An arginine sits amid the small and hydrophobic side chains of a helical surface, and the antibody Fv studied here is modelled against that surface. The target is an HTH lysR-type domain-containing protein from Actinomycetes, possibly a single domain of it. Every structure and every verdict on binding comes from prediction, not measurement.

Target sequence: MDVTLLSAFVRVSEIGSISEAAPVLGYSQPGLSQRIQSLERRLGCRLFERGPQGVQLTDTGAAVLPYARILLTVADELAATARRPVG

Starting design: VH: QVQLVESGPEMRKPGESLKISCKTSGYTSLPYVMAWVRQLPGKGLQWMGIIVPKLGIIRYHPSVQGHVTMSTDSSLTTAYLQWSSLKASDTGIYYCAREDDPLKGKYALGSWGQGTLVTVSS VL: DIQLTQSPDSLAVSLGERATINCKSSQSLFHSDLGHNLLAWYQHKSGQPPKLLFFWASNRASGVSDRFSGSGSGTDFTLTIDNLQAEDVALYYCQHANLFQMNFGQGTKLEIK

A model of the two together, with the target as the first chain:
């Protein structure tokens, strides 16, 4: 599970649009769409569905989202711990 | 908005044990972040511990590591803060707090208990 | 470990004027994967629990007057209260809102001049 896939998921869920999120995240629109699809394949579920203004979370997407955020926070703490001097 | 109800005020002597509680009115199956925050006399707010009850994640502030224990009940609706041996320096107000909405993931503490006054004196 | 320093420690401002409170962190609070500055502001009035004012530095919490605004990024953040009212007298805290540490600034006492 790649941290960049989780980040893409979290950011797209907040922005609500793959076309708007892509430039913000530094991807092409097809590249960002492929990252979302890759995560969905790995999890075996759909995370987004078409909404009035782009995309919105499925019920499963909403259940997964807090875990994705926690994993990103843990990954950052792992990196910070590796840089911290051992006392 | 989630409502948090803490146990009432406590008076103790140094060396005594104490367990205070915080009950949430809002259940969710999502992993929410909760914290214990204290205010000692003449001091500002200090976090004591961070809990994600659903995941069993517990993080203590270094200043209270080994001095307090945090836990939850099996239903994950009540959090506890426990001392095995109180010190006079533990006198203060103890708040439980949590994020309002795990879907937002902002970790900011939008819901607070009313505070539990703990007085430790000989 | 990320430390937060507020300035000033206390201030007195006339009714109807602007109060400005600064918060400086020892390290950047911007989390690139989450896309936010993990900084919150709280109001703490005597005899009440703290009240969340802002999360992610500039996002207003529910029920907070539009006289309040939060700004800043990275290591430097500001809470501004326009048109100061008597009910704004309180202690104000910034906080690093993170899963592994939640350090508060030392607090700023706001009074009416």
């Amino acid at each position: 599970m790649d941290v960049t896939l989780l980040s893409a998921f979290v950011r797209v869920s907040e922005i609500g649009s793959i076309s708007e999120a892509a430039p913000v995240l530094g991807y092409s629109q097809p590249g960002l769409s492929q990252r979302i699809q890759s995560l969905e394949r790995r999890l075996g579920c759909r995370l987004f569905e078409r909404g009035p203004q782009g995309v919105q979370l499925t019920d499963t997407g909403a259940a997964v989202l807090p875990y994705a955020r926690i994993l990103l926070t843990v990954a950052d703490e792992l990196a910070a711990t590796a840089r911290r001097p051992v006392g | 908005q989630v409502q948090l109800v803490e146990s009432g005020p406590e008076m103790r002597k140094p060396g005594e044990s104490l367990k205070i509680s915080c009950k949430t009115s809002g259940y969710t199956s999502l992993p929410y972040v909760m914290a214990w925050v204290r205010q000692l006399p003449g001091k500002g707010l200090q976090w004591m511990g961070i809990i994600v009850p659903k995941l069993g994640i517990i993080r203590y502030h270094p200043s209270v590591q080994g001095h307090v224990t945090m836990s939850t009940d099996s239903s994950l609706t009540t959090a506890y803060l426990q001392w095995s041996s109180l010190k006079a320096s533990d006198t203060g107000i103890y708040y439980c707090a949590r994020e309002d909405d795990p879907l937002k993931g902002k970790y900011a503490l939008g819901s607070w208990g009313q505070g539990t006054l703990v007085t430790v004196s000989s | 470990d990320i430390q937060l320093t507020q300035s000033p420690d206390s201030l007195a401002v006339s009714l109807g004027e602007r109060a400005t409170i600064n918060c400086k962190s020892s390290q950047s609070l911007f989390h690139s994967d989450l896309g936010h500055n993990l900084l919150a502001w709280y109001q703490h009035k005597s005899g009440q629990p703290p009240k969340l004012l802002f999360f992610w530095a500039s996002n207003r919490a529910s029920g907070v007057s539009d006289r309040f605004s939060g700004s800043g990024s990275g290591t430097d953040f500001t809470l501004t209260i326009d048109n100061l009212q008597a009910e704004d007298v309180a202690l104000y805290y910034c906080q690093h809102a993170n899963l592994f540490q939640m350090n508060f600034g030392q607090g700023t006492k706001l009074e009416i001049k």

Numbering is sequential along each chain, and residues given without a chain belong to the target. The arginine is R69. Initially, the heavy chain covers the stretch from A62 to T73, while the light chain reaches S7, E14 and the helix from R69 to E77.

The first step, light-chain S32K, replaces a CDR-L1 serine that only grazes R11. With S32K, the binder is predicted to grip the target better, and the mutation is kept. The lysine makes no steady contact, so the interface offers no clear explanation.

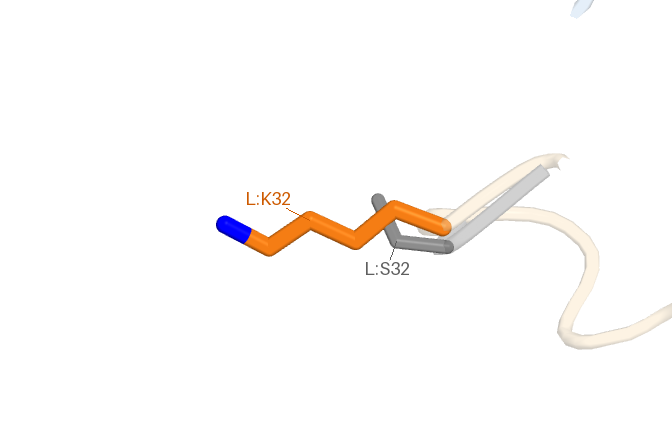
Light-chain S32K, with no target residue near enough to draw; close-ups show old side chains in gray, new ones in orange and target residues in blue. Here and below, any dashes link polar atoms that lie close in one sampled model; a bond that most other predictions lack is treated as absent in the text.

Heavy-chain G105Y/light-chain L34S alters a glycine that brushes R69 and a leucine resting on R69 and L72. Against the running best, the predicted advantage lies heavily with the running best. No reliable pose emerges. Crowding by tyrosine or loss of the leucine's hydrophobic surface could be responsible.

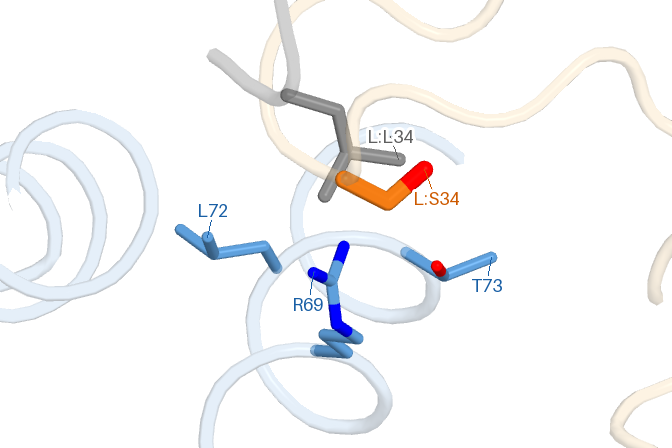
Light-chain L34S with target R69, L72 and T73.

Heavy-chain P31G/light-chain L34K replaces the same leucine and a proline lying against P66, Y67 and I70. If both mutations are made, binding is likely to be far poorer. The model again finds no dependable placement. Glycine may loosen CDR-H1, and lysine would bring positive charge near R69, but these effects cannot be separated.

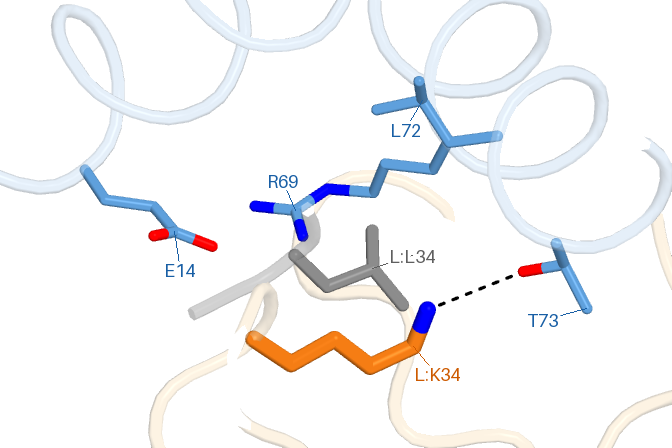
Light-chain L34K with target E14, R69, L72 and T73.

Light-chain G35D changes a glycine at the edge of contact with R11. Swap in aspartate and the design ends up a much weaker binder in the prediction, with no trustworthy pose. Although an acid might seem to suit R11, the loop may need glycine's small size or backbone freedom.

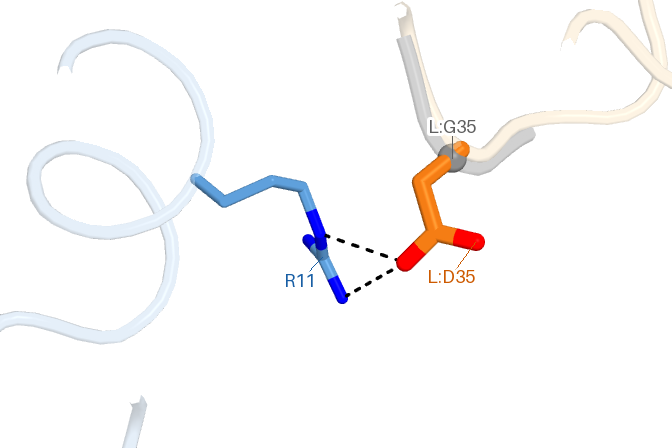
Light-chain G35D with target R11.

Heavy-chain G105I revisits the glycine beside R69. With G105I, the predicted grip is worse. Isoleucine meets P66, R69 and I70, but heavy-chain P102 leaves P66 and heavy-chain Y107 loses a hydrogen bond to the R69 backbone. The added bulk appears to displace its neighbours.

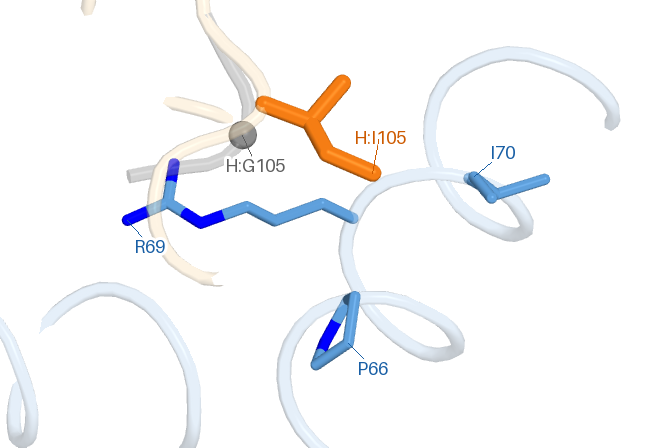
Heavy-chain G105I with target P66, R69 and I70.

Heavy-chain L103G removes a CDR-H3 side chain that covers A62 and P66, at a position whose backbone hydrogen-bonds to R69. The computed comparison favors the running best. The backbone bond survives, but the packing goes, and heavy-chain L55 leaves Y67 and I70. New polar contacts with D76 and E77 apparently do not compensate.

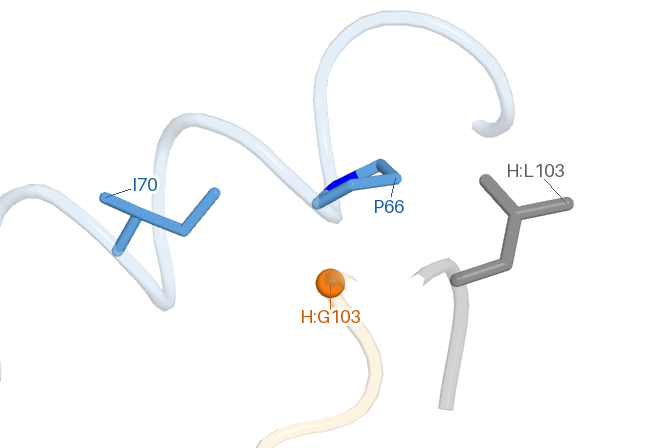
Heavy-chain L103G with target P66 and I70, the old binder laid onto the new pose.

Heavy-chain L103E gives up the same leucine over A62 and P66 for an acid. If it is made, binding is likely to be poorer. Glutamate keeps the backbone bond to R69 but forms no salt bridge and loses the packing, suggesting that this patch prefers a nonpolar partner.

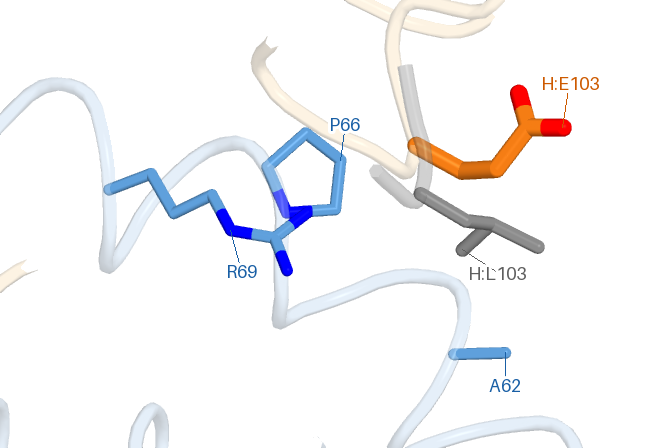
Heavy-chain L103E with target A62, P66 and R69.

Heavy-chain L103I/light-chain D33Y changes that leucine along with an aspartate that touches V3 and L72 and bonds to S7 through its backbone. Swap in the pair and the result is a stronger predicted binder, which becomes the running best. Isoleucine retains A62 and the R69 bond. Tyrosine keeps the aspartate's contacts and also lies against S7. Its ring plausibly suits these nonpolar surroundings, though this step cannot divide the credit.

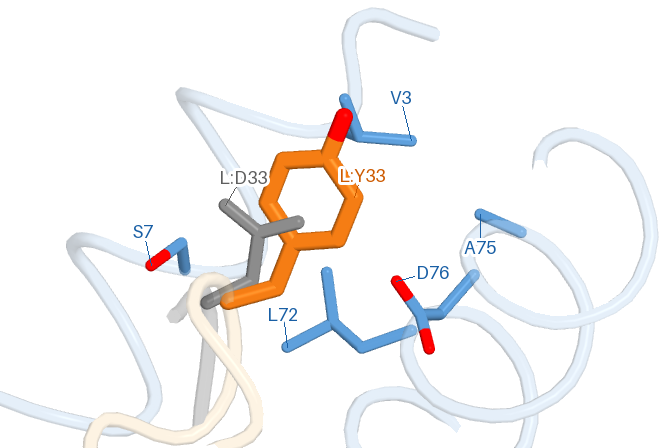
Light-chain D33Y with target V3, S7, L72, A75 and D76.

Heavy-chain I103L/light-chain L34M replaces the isoleucine on A62 and the leucine on R69 and L72. With these mutations, the modelled grip is far worse. The restored leucine regains P66 and methionine keeps its predecessor's partners, while heavy-chain P102 loses its backbone bond to R69. So small a change in contacts hardly explains the decline.

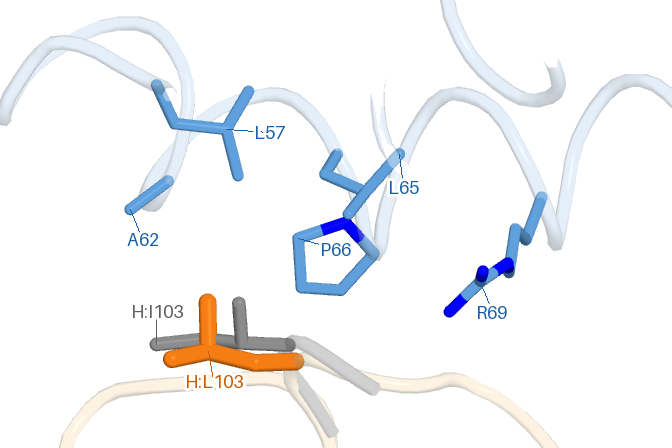
Heavy-chain I103L with target L57, A62, L65, P66 and R69.

Heavy-chain P31L/light-chain F100T exchanges the proline on P66, Y67 and I70 and a phenylalanine spanning T73, V74 and E77. The running best holds a large predicted advantage. Leucine preserves the proline's contacts, whereas threonine only skims E77, which gains a hydrogen bond from light-chain N98. Lost aromatic packing is a plausible cause, as is lost loop rigidity.

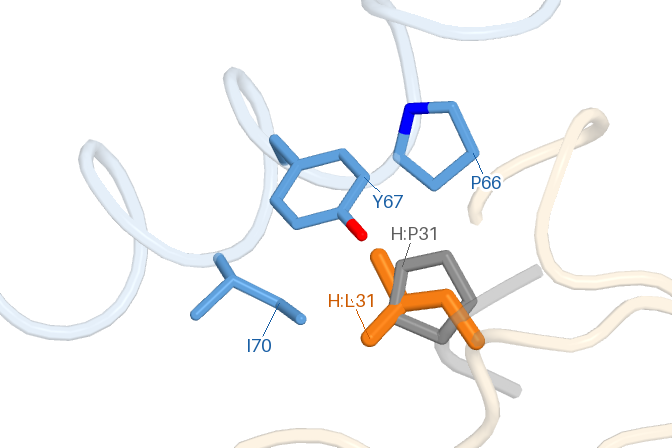
Heavy-chain P31L with target P66, Y67 and I70.

Heavy-chain I103L now comes alone, replacing the isoleucine that touches A62 and bonds to R69. If it is made, binding is expected to be poorer. Leucine keeps the bond and reaches A62, L65 and P66, so broader contact is not enough; isoleucine's β-branch may shape the loop better. The milder decline here suggests that light-chain L34M carries its own cost.

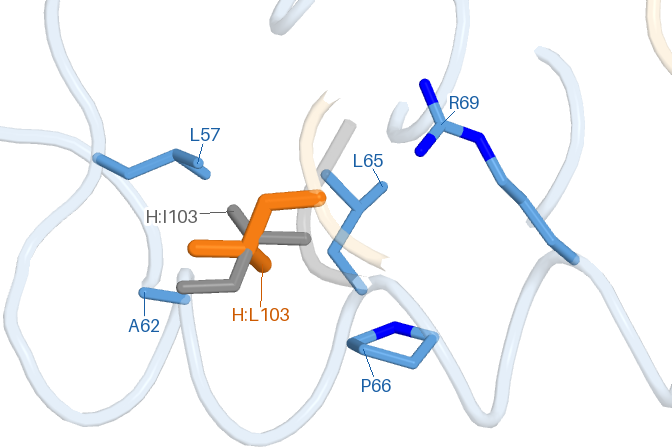
Heavy-chain I103L with target L57, A62, L65, P66 and R69.

Heavy-chain L30F/light-chain L34G replaces two leucines, the former on A63 and the latter on R69 and L72. Swap in both and the design is predicted to be a much weaker binder. Phenylalanine spreads over A62, A63 and P66, while heavy-chain I103 loses A62. Glycine makes only a backbone bond to D76. Crowding at one site and an emptied space at the other may both matter.

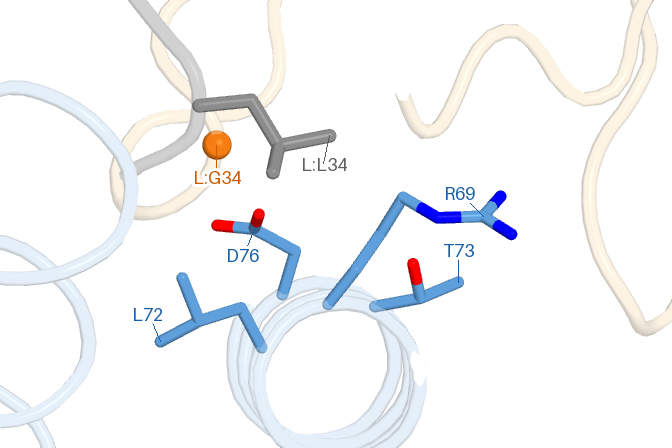
Light-chain L34G with target R69, L72, T73 and D76.

Light-chain L34Y/L99F enlarges the leucine on R69 and L72 and another that lightly touches I70 and T73. With both rings, the computed grip is far worse. Tyrosine adds V10 and hydrogen-bonds to T73 and the R69 backbone, and phenylalanine settles on I70 and T73. Heavy-chain Y107, however, loses its packing against T73, so the rings may overfill this region.

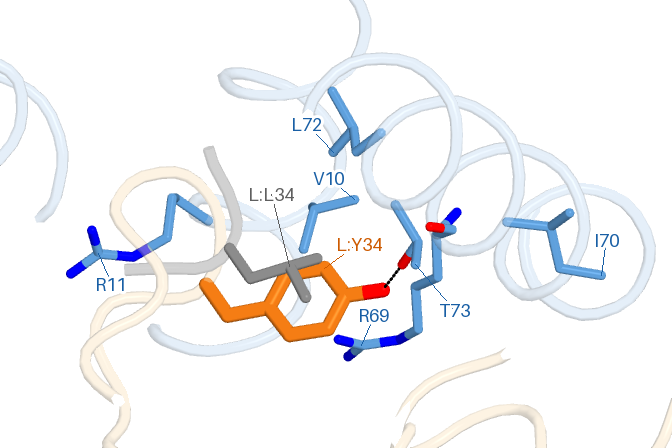
Light-chain L34Y with target V10, R11, R69, I70, L72 and T73.

Heavy-chain I103W replaces the isoleucine that touches A62 and bonds to R69. The prediction strongly favors the running best. Tryptophan reaches A62 and L65 but forfeits the backbone bond, and heavy-chain P102 leaves P66. Despite a new salt bridge from heavy-chain E99 to R69, the indole seems too large for the site.

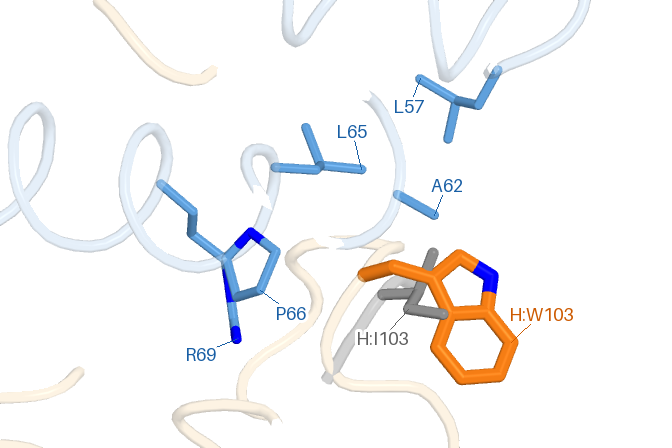
Heavy-chain I103W with target L57, A62, L65, P66 and R69.

Light-chain L99T changes the CDR-L3 leucine in faint contact with I70 and T73. If it is made, binding is likely to be better, and it is carried forward. Threonine sits against D76, E77 and A80, its backbone bonding to D76. Heavy-chain R59 gains a salt bridge with E77, while heavy-chain Y107 loses its bond to T73. The benefit may come from a shift toward the acidic end of the helix.

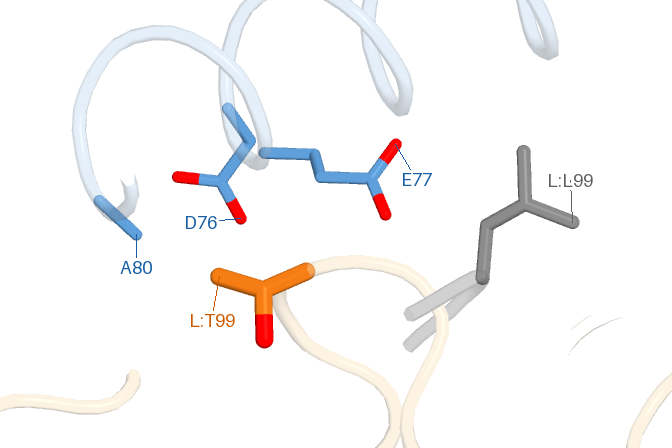
Light-chain L99T with target D76, E77 and A80, the old binder laid onto the new pose.

Light-chain H31T replaces a histidine that touches L72 and D76 and hydrogen-bonds to the L72 backbone. Swap in threonine and a weaker binder is predicted. It retains only D76, and the salt bridge to E77 disappears, although heavy-chain Y107 recovers T73. In this setting, the histidine's longer reach appears useful.

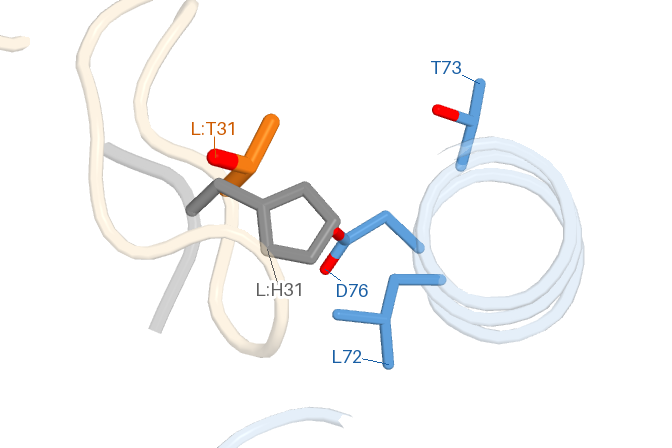
Light-chain H31T with target L72, T73 and D76.

Light-chain H31T/T99L replaces that histidine on L72 and D76 together with the threonine on D76, E77 and A80. With the pair, the binder is predicted to grip better, and both mutations are kept. The new threonine touches D76 and the leucine packs against I70 and T73. Heavy-chain P102 and Y107 regain their bonds to R69 and T73, while heavy-chain L55 loses its contacts. Since each choice fares worse without the other, the two positions probably act together in setting the pose.

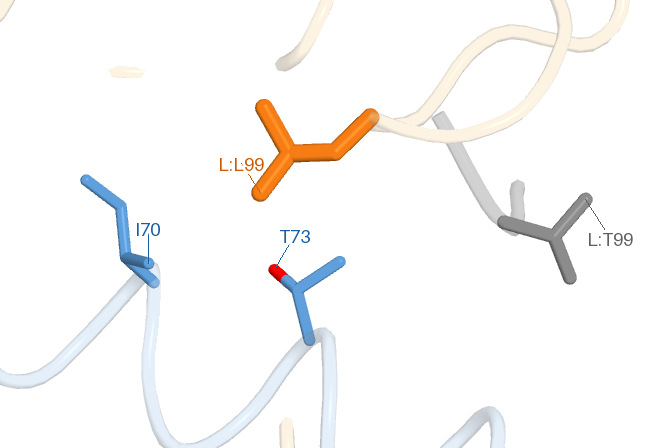
Light-chain T99L with target I70 and T73, the old binder laid onto the new pose.

This design is the best overall, with a confidently modelled interface and far better predicted binding than the start. It carries heavy-chain L103I and light-chain H31T/S32K/D33Y.

Final design: VH: QVQLVESGPEMRKPGESLKISCKTSGYTSLPYVMAWVRQLPGKGLQWMGIIVPKLGIIRYHPSVQGHVTMSTDSSLTTAYLQWSSLKASDTGIYYCAREDDPIKGKYALGSWGQGTLVTVSS VL: DIQLTQSPDSLAVSLGERATINCKSSQSLFTKYLGHNLLAWYQHKSGQPPKLLFFWASNRASGVSDRFSGSGSGTDFTLTIDNLQAEDVALYYCQHANLFQMNFGQGTKLEIK

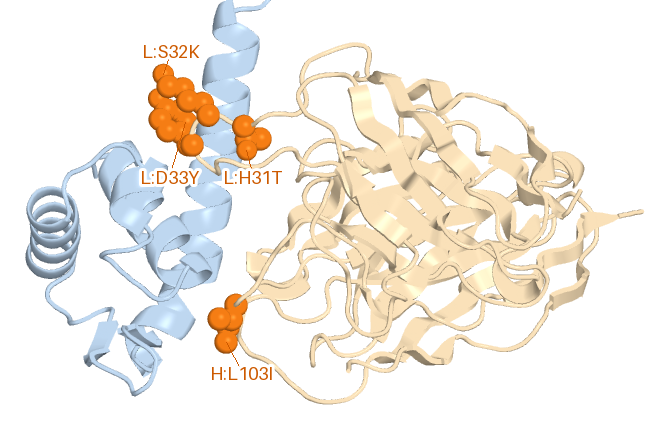
The final complex, with the target in pale blue, the binder in pale orange and side chains that differ from the start as orange spheres.

The predictions favor a binder that meets R69 with backbone hydrogen bonds, here from heavy-chain P102, I103 and G105, and covers the surrounding helix with well-fitted hydrophobic groups. Heavy-chain 103 does best with isoleucine against A62, and 105 with glycine. Heavy-chain P31 covers P66, Y67 and I70, and heavy-chain Y107 bonds to T73.

On the light chain, the favored arrangement puts Y33 against V3 and L72, L34 on L72 and T73, and F100 on V74 and E77, with the CDR-L1 backbone bonding to D76 and H36 to E14. Lysine is preferred to serine at 32, and threonine at 31 is favored when paired with leucine at 99. Every variant replacing light-chain L34 fares far worse, though always alongside another mutation.

The predictions discourage adding side chains at heavy-chain G105 or light-chain G35, and placing glycine, an acid or a large ring at heavy-chain 103. Extra contacts alone are a poor guide on this target, especially when they displace those of neighbouring residues.